Researcher: The target is a GNAT family N-acetyltransferase from Lactobacillaceae, and the binder is a nanobody modelled against a patch of its strands and loops.

Target sequence: MEIKSSNSLESSVYKDALALRKEVFIMEQGVSLELEVAGEKGPLYFTGYLDELPVATARAFEEEPGVWHIQRVAVKKEHRGQGLASELLNGIEVSARDHKINTLTLGAQDQAQAFYKKLGYQVVGEGFMEAGIAHHRMDKSLLS

Starting nanobody: EVQLVESGGGLVQAGGSLRLSCVASGITISYRTMAWYRQPPGNERDWVATISPGETRYADSVKGRFTVSRDNAKNTLYLQMNSLEPEDTATYYCWDPENLIWGQGTLVTVSS

Here is the predicted structure of the unmutated complex.
Amino acid sequence: MEIKSSNSLESSVYKDALALRKEVFIMEQGVSLELEVAGEKGPLYFTGYLDELPVATARAFEEEPGVWHIQRVAVKKEHRGQGLASELLNGIEVSARDHKINTLTLGAQDQAQAFYKKLGYQVVGEGFMEAGIAHHRMDKSLLS
Amino acid sequence: EVQLVESGGGLVQAGGSLRLSCVASGITISYRTMAWYRQPPGNERDWVATISPGETRYADSVKGRFTVSRDNAKNTLYLQMNSLEPEDTATYYCWDPENLIWGQGTLVTVSS
Repeated sequence: MEIKSSNSLESSVYKDALALRKEVFIMEQGVSLELEVAGEKGPLYFTGYLDELPVATARAFEEEPGVWHIQRVAVKKEHRGQGLASELLNGIEVSARDHKINTLTLGAQDQAQAFYKKLGYQVVGEGFMEAGIAHHRMDKSLLS
Repeated sequence: EVQLVESGGGLVQAGGSLRLSCVASGITISYRTMAWYRQPPGNERDWVATISPGETRYADSVKGRFTVSRDNAKNTLYLQMNSLEPEDTATYYCWDPENLIWGQGTLVTVSS
């Protein structure tokens, strides 16, 4: 999978990321379009391509010096179960190191912890509820 | 339009306390990462504190003296500053790192 990134809302990377998010979150999950696209300026967007077809996306923003928060991870339904989310997250890790980032963080559903633990993330802090689902923050140190 | 507006700054004696407020409009701050930064006179902005779902984090220089919190019903972020020192003199900014939106800032002056 070829992974491209951009922070420009005019880029094909962003436009492809938005199309995937609409397909996954709006069409499958029923999230409001207005809420999904509010405040799109800021994050670095990542889109993964198979033969120029956008199949996976995420975004990252620097929440504090040296810490990136990863959000909006989506994989096209027809391409799930092929390790594309892991490949995308590994690509984001490479980009984070190039940006002098020391820590990756995300809010994981508790049932998804095993997936992130295999990628080197660890649970931190207290649990919280979001949309009726239990979550924990999970961090991965990029030091050494 | 998205705006962050800080208030509560002023002149305070060393050892005193202040509570800063940041009222958000055009966005909802519930379940978002929000932060406080400060800019001492003639210096760059320094990270002070971050609030995320399930976690708060502080710069070492303010840990134990400052507390970040939020009121989701009022869409307001707070910074409680206790045991203030002259080195805490700065313009304090509310920050939405997800959207790259800064507040206008509120000046805190701590006199010895």

What does the site offer?

Modeller: The target presents aromatic Phe61 and Phe128, acidic Glu63, Glu64 and Asp139, basic Arg59 and Arg137, and a loop spanning Ala38 to Pro43. All structures and binding changes here are predictions, not measurements. Numbering runs sequentially along each chain, with no antibody scheme. Mutated residues are always the binder's, and their partners the target's. Each round is compared with the reference, the best design so far.

Researcher: Round one puts leucine in place of Tyr31, valine in place of Thr50 and proline in place of Gly54. What happens?

Modeller: Tyr31 grazes target Met129 and Glu130, Thr50 hydrogen-bonds to Glu64, and Gly54 pairs backbones with Glu126. The variant ranks far lower, with no reliable pose. Valine lacks a hydroxyl and proline a backbone NH, so both bonds may suffer.

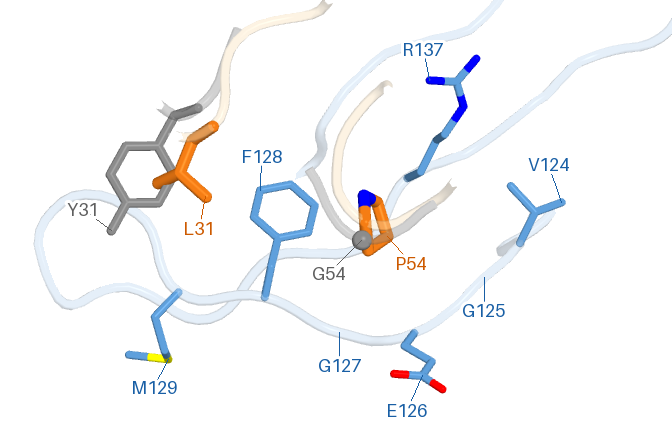
Leu31 and Pro54 overlaid on the earlier pose near target Glu126 and Met129, with old side chains gray, new ones orange and target residues blue. Throughout, dashed lines are the polar contacts of just the one model drawn; some don't hold up in repeat predictions, and the text doesn't count them.

Researcher: What about valine in place of Thr50, arginine in place of Gly54 and serine in place of Glu55?

Modeller: Alongside those same two bonds, Glu55 forms a salt bridge with target Arg137. The set is predicted to be very harmful, and its placement is uncertain. CDR2 may lose too many polar contacts at once.

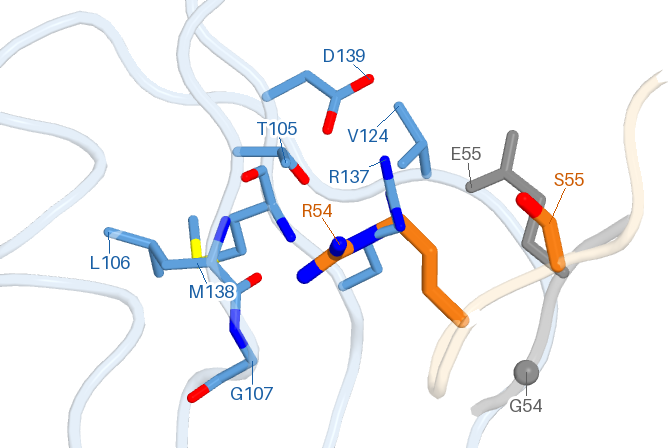
Arg54 and Ser55 overlaid on the earlier pose near target Arg137 and Asp139.

Researcher: And tryptophan in place of Ser52, with valine in place of Glu98?

Modeller: Ser52 hydrogen-bonds to target Arg137, while Glu98 pairs with Arg59, bonds to Gln71 and touches Phe61. This ranks higher and becomes the reference. Trp52 lies against His69 and Arg137. Val98 contacts Gly39, Pro43 and Phe61, and makes backbone bonds with Lys41 and Gly42. The added packing and loop bonds may outweigh the lost salt bridge, though neither mutation can be credited alone.

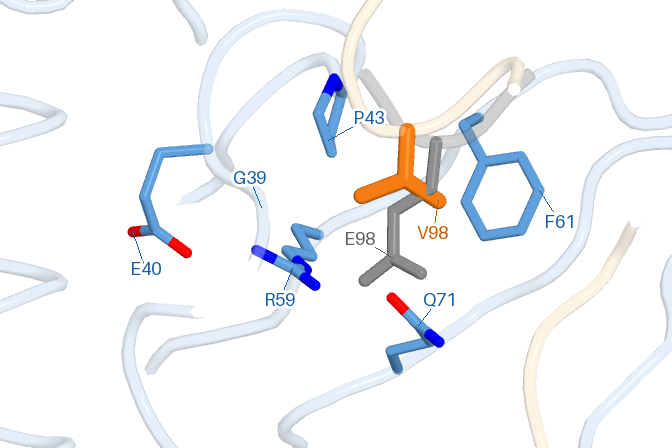
Valine in place of Glu98, near target Gly39, Pro43 and Phe61.

Researcher: How do aspartate in place of Tyr31 and phenylalanine in place of Trp52 fare?

Modeller: Tyr31 now rests on target Met129, and Trp52 on His69 and Arg137. The pair ranks far lower, without a dependable pose. Aspartate near Glu130 could be repelled, and the smaller ring may fit less well.

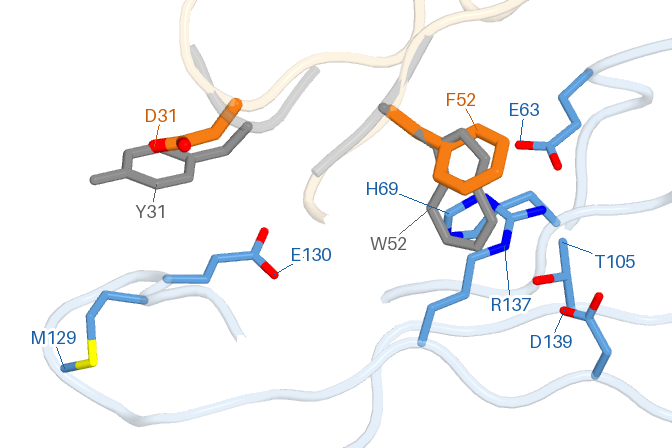
New Phe52 and Asp31, with target His69, Met129 and Arg137.

Researcher: What follows from leucine in place of Ile27, aspartate in place of Glu55 and serine in place of Pro97?

Modeller: Ile27 brushes target Ala38, Glu55 pairs with Arg137, and Pro97 sits against Phe61. These mutations are predicted to be very harmful. The binder shifts, Ser97 makes a backbone hydrogen bond to Gln71, and Leu27 and Asp55 find no lasting partner. Losing proline's rigidity and packing may unsettle CDR3.

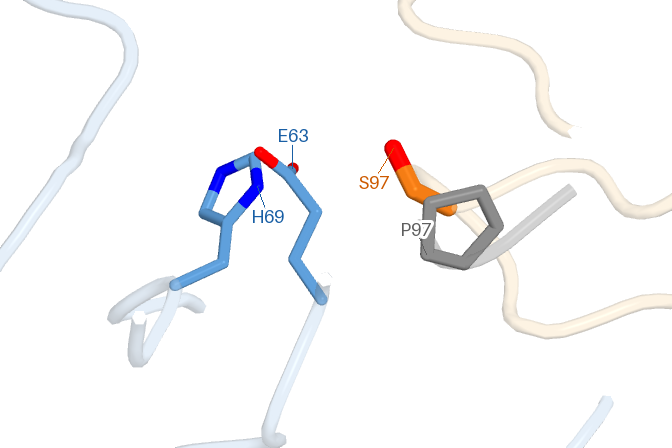
Serine in place of Pro97, with the old binder overlaid on the new pose, beside target Glu63 and His69.

Researcher: Suppose we have lysine in place of Thr50, tyrosine in place of Trp52 and methionine in place of Glu55?

Modeller: Thr50 bonds to the backbone of target Glu63, Trp52 covers His69 and Arg137, and Glu55 pairs with Arg137. The result ranks far lower and has no trustworthy pose. Long lysine probably cannot reproduce threonine's close bond, though the other mutations may contribute.

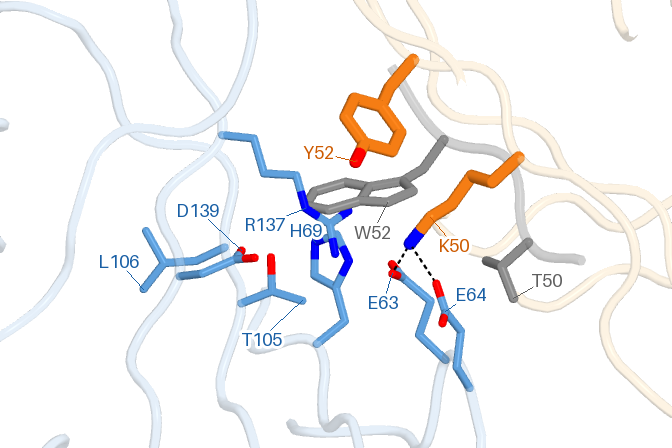
New Tyr52 and Lys50, with target Glu63, His69 and Arg137.

Researcher: And valine in place of Thr33, serine in place of Trp52 and alanine in place of Pro53?

Modeller: Thr33 touches target Phe61 and Glu63 and bonds to His69, Trp52 meets His69 and Arg137, and Pro53 leans on Phe128. The combination is predicted to be helpful and is carried forward. Val33 keeps threonine's packing, Ser52 regains its Arg137 bond, and Ala53 still reaches Phe128. Nonpolar valine may suit Phe61 better, but the contacts don't clearly explain the gain.

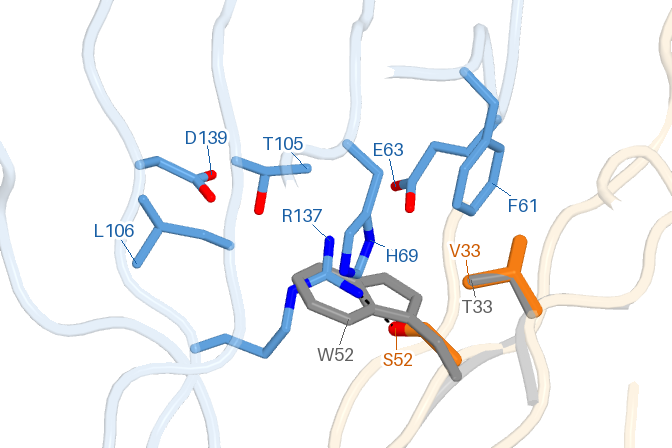
New Ser52 and Val33, with target Phe61, His69 and Arg137.

Researcher: What of arginine in place of Glu55, glutamate in place of Val98 and glutamate in place of Leu100?

Modeller: Glu55 pairs with target Arg137 but lies near the similarly charged Asp139. Val98 and Leu100 hold the loop at Lys41 and Gly42. This variant ranks higher and is the new reference.

Arg55 forms salt bridges with Glu63 and Asp139, despite lying against positive Arg137. Glu98 recovers the Arg59 bridge and makes backbone bonds with Glu40, Lys41 and Gly42, while Glu100 keeps leucine's contacts. Binder Ile27 and Asn99 also engage target Ala38. Better charge matching and a closer hold on the loop plausibly share the credit.

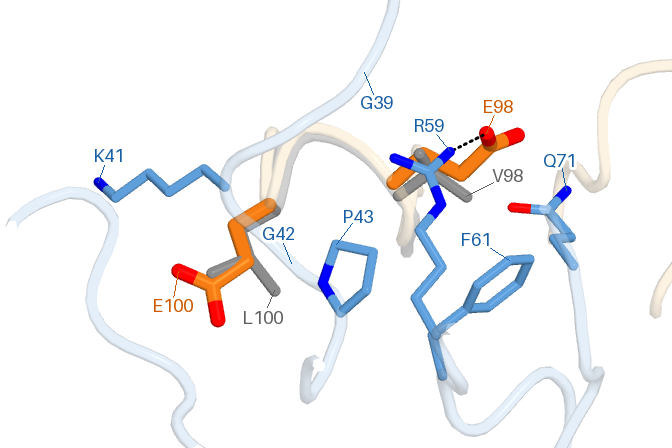
New Glu98 and Glu100, with target Lys41, Gly42 and Arg59.

Researcher: How about phenylalanine in place of Tyr31, leucine in place of Arg32 and alanine in place of Glu98?

Modeller: Tyr31 skims target Met129 and Glu130, Arg32 skims Ala38 and Gly39, and Glu98 engages Arg59, Phe61 and the loop. The set is predicted to be harmful. Phe31 reaches Leu35, and Leu32 just grazes Ala38. Ala98 keeps backbone bonds with Lys41 and Gly42 but loses Glu40, Arg59 and Phe61, a likely cost.

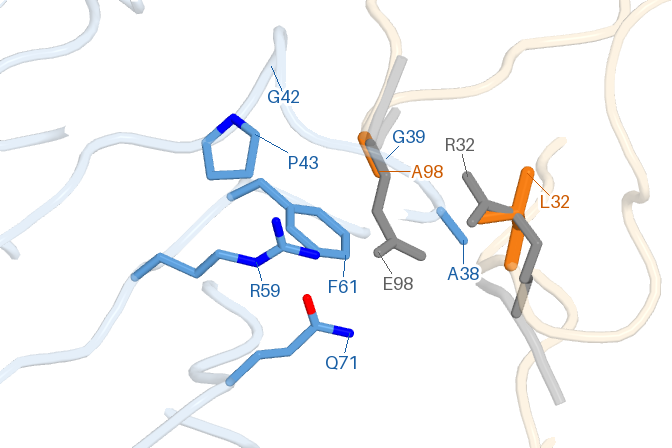
New Ala98 and Leu32, with target Ala38, Arg59 and Phe61.

Researcher: And serine in place of Arg32, phenylalanine in place of Arg55 and arginine in place of Glu100?

Modeller: Arg32 brushes the target loop, Arg55 bridges Glu63 and Asp139, and Glu100 rests on Lys41 and Gly42. This ranks far lower. Ser32 has no stable partner, Phe55 meets Val124 and Arg137, and Arg100 keeps only Gly42. Contacts with Ala38 and Glu40 also disappear. Hydrophobic packing seemingly cannot replace the salt bridges, and Lys41 may repel Arg100.

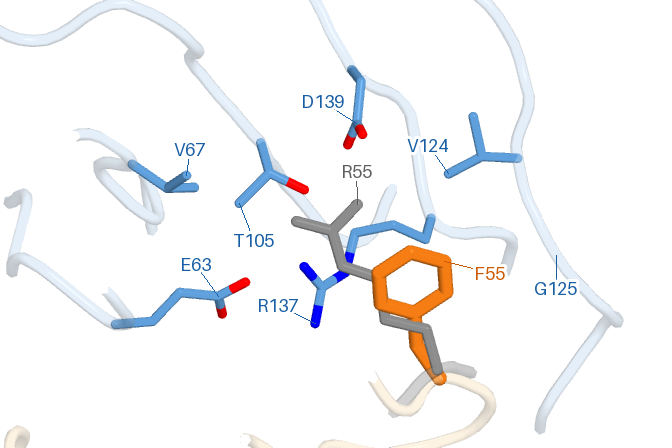
Phenylalanine in place of Arg55, near target Val124, Arg137 and Asp139.

Researcher: What comes of aspartate in place of Ser52, phenylalanine in place of Gly54 and valine in place of Glu98?

Modeller: Ser52 bonds to target Arg137, Gly54 lightly touches Glu126 and Phe128, and Glu98 holds Arg59 and the loop. Together they are predicted to be very harmful, leaving the pose unresolved. Val98 was accommodated earlier, so suspicion falls more on the added charge and bulk in CDR2.

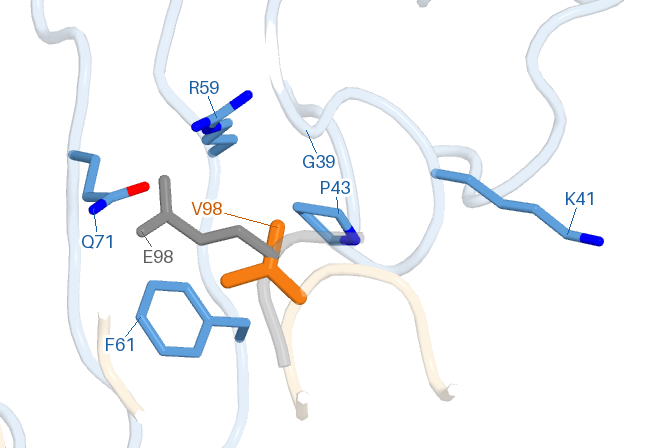
Valine in place of Glu98, with target Arg59 and Phe61.

Researcher: And asparagine in place of Tyr31, serine in place of Arg32 and isoleucine in place of Glu100?

Modeller: The first two make only glancing contacts, while Glu100 lies on target Lys41 and Gly42. The design ranks far lower and cannot be placed reliably. Such modest contacts don't explain so large a drop.

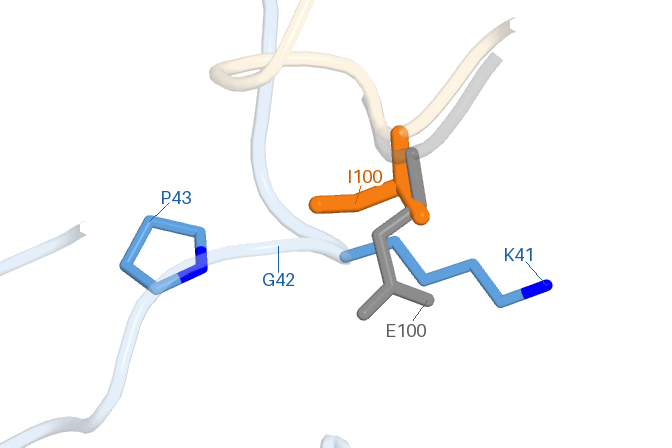
Ile100 overlaid on the earlier pose near target Lys41, Gly42 and Pro43.

Researcher: What about glycine in place of Ala53 and asparagine in place of Glu100?

Modeller: Ala53 touches target Phe128 and makes a backbone bond to Arg137, and Glu100 lines the loop. The pair is predicted to be very harmful. Gly53 loses steady contact, Asn100 scarcely reaches Gly42, and the bonds to Ala38 and Glu40 vanish. Smaller side chains may loosen both ends of the interface.

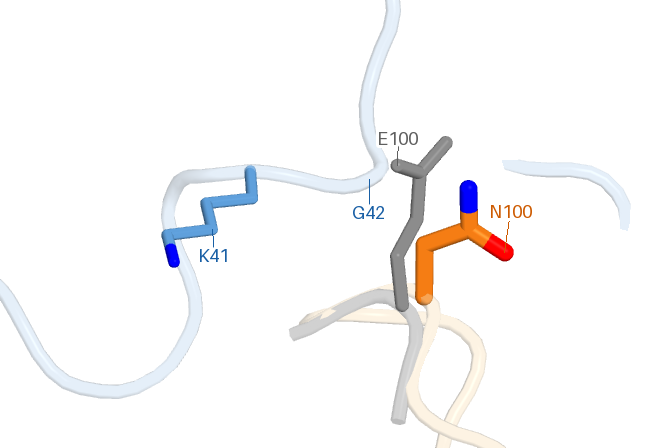
Asparagine in place of Glu100, beside target Lys41 and Gly42.

Researcher: How do tyrosine in place of Ala53, arginine in place of Gly54 and serine in place of Arg57 compare?

Modeller: Ala53 meets target Phe128 and Arg137, Gly54 grazes Glu126 and Phe128, and Arg57 forms a salt bridge with Glu64. The variant ranks lower. Tyr53 keeps Phe128 and bonds to Glu130, Arg54 pairs with Glu126, and Ser57 hydrogen-bonds to Glu64. Binder Arg55 switches from Asp139 to Glu64, so the new contacts may not repay a disturbed charge network.

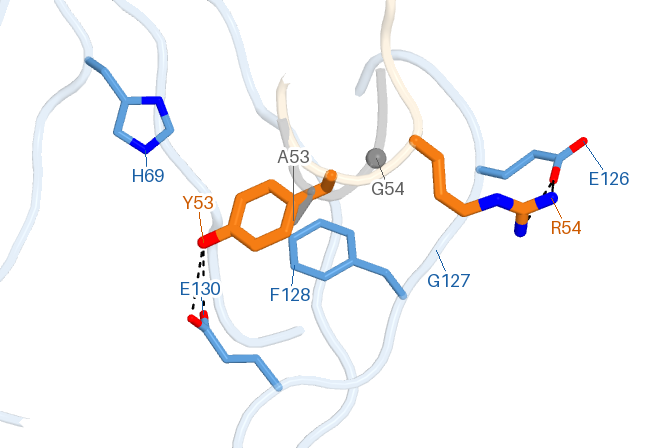
New Tyr53 and Arg54, with target Glu126, Phe128 and Glu130.

Researcher: And valine in place of Gly54, tyrosine in place of Arg55 and glycine in place of Glu98?

Modeller: Gly54 sits by target Glu126, Arg55 pairs with Glu63 and Asp139, and Glu98 with Arg59. This ranks far lower, and no convincing pose emerges. Removing salt bridges from both CDR2 and CDR3 is a plausible cause.

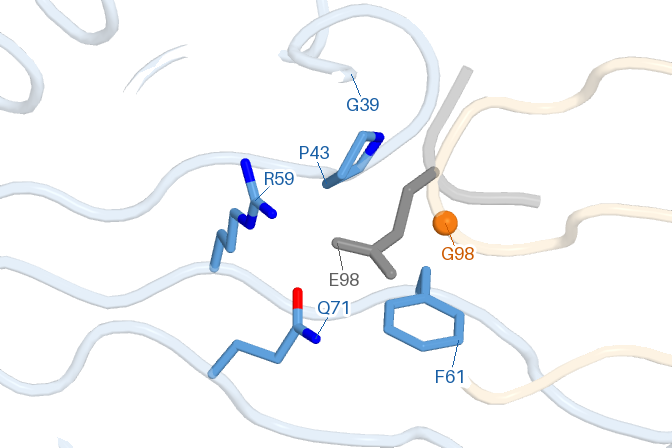
Glycine in place of Glu98, with target Arg59, Phe61 and Gln71.

Researcher: What happens with glutamate in place of Arg32 and leucine in place of Val33?

Modeller: Arg32 brushes target Ala38 and Gly39, while Val33 nestles against Phe61 and Glu63. These are predicted to be very harmful, with the pose in doubt. Leucine may crowd Phe61, and the charge reversal may suit this largely acidic site poorly.

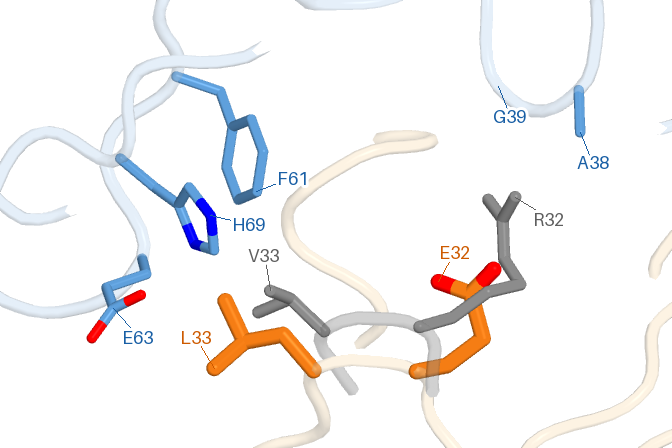
New Leu33 and Glu32, with target Ala38, Phe61 and Glu63.

Researcher: And asparagine in place of Tyr31, arginine in place of Val33 and leucine in place of Pro97?

Modeller: Tyr31 skims target Met129 and Glu130, and both Val33 and Pro97 press against Phe61. The design ranks far lower, lacking a credible pose. Larger side chains probably don't fit around that ring.

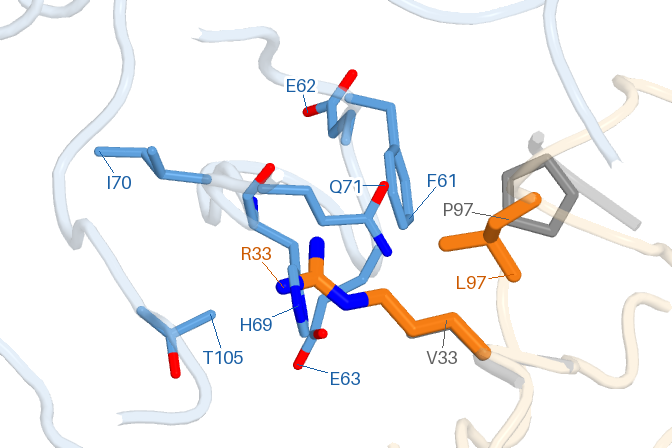
Arg33 and Leu97 overlaid on the earlier pose near target Phe61, Glu63 and His69.

Researcher: What of lysine in place of Arg32, isoleucine in place of Ala53 and glutamine in place of Arg55?

Modeller: Arg32 grazes the target loop, Ala53 meets Phe128 and Arg137, and Arg55 bridges Glu63 and Asp139. The set is predicted to be harmful. Lys32 has no lasting contact, Ile53 keeps only Phe128, and Gln55 hydrogen-bonds to Arg137. The missing salt bridges, along with lost contacts at Ala38 and Glu40, may account for it.

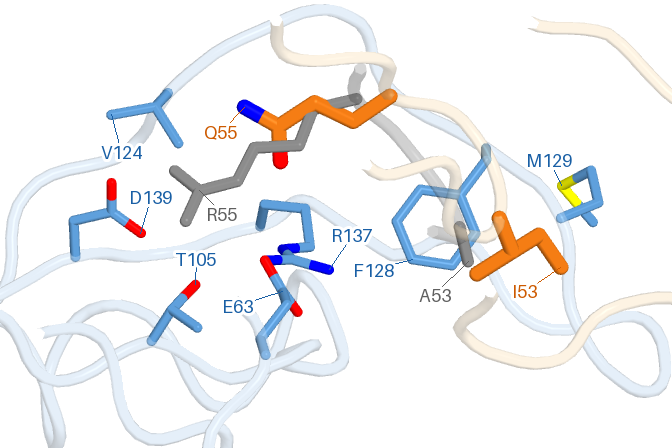
New Gln55 and Ile53, with target Phe128, Arg137 and Asp139.

Researcher: Which design is best overall?

Modeller: The one from round eight, which ranks far higher than the start and has a confidently predicted interface. Its net mutations are valine in place of Thr33, alanine in place of Pro53, arginine in place of Glu55 and glutamate in place of Leu100.

Final sequence: EVQLVESGGGLVQAGGSLRLSCVASGITISYRVMAWYRQPPGNERDWVATISAGRTRYADSVKGRFTVSRDNAKNTLYLQMNSLEPEDTATYYCWDPENEIWGQGTLVTVSS

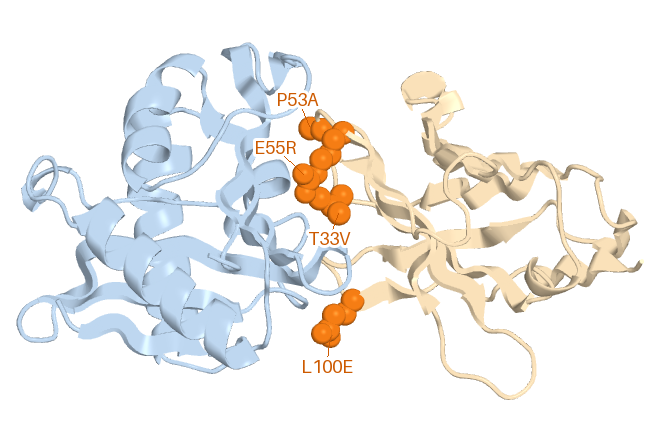
The whole final complex, with the target pale blue, the binder pale orange and side chains that differ from the start as orange spheres.

Researcher: So what does this target want from a binder?

Modeller: The mutations came in groups, so each preference is an inference. The predictions favor compact nonpolar residues against the target's rings: binder Val33 and Pro97 on Phe61, and Ala53 on Phe128. They favor matched charges, with binder Arg55 facing Glu63 and Asp139, Arg57 facing Glu64, and Glu98 facing Arg59. Binder Thr50 and Ser52 supply hydrogen bonds, framework Trp47 covers target Glu64 and Pro65, and binder residues 98 to 100 hold the target loop, largely through its backbone.

The predictions disfavor combinations that add bulk at binder positions 33 or 54, replace Thr50 or Pro97, or neutralize Arg55. Every variant altering Tyr31 or Arg32 also ranks lower, so light contact is no assurance that a residue is free to change.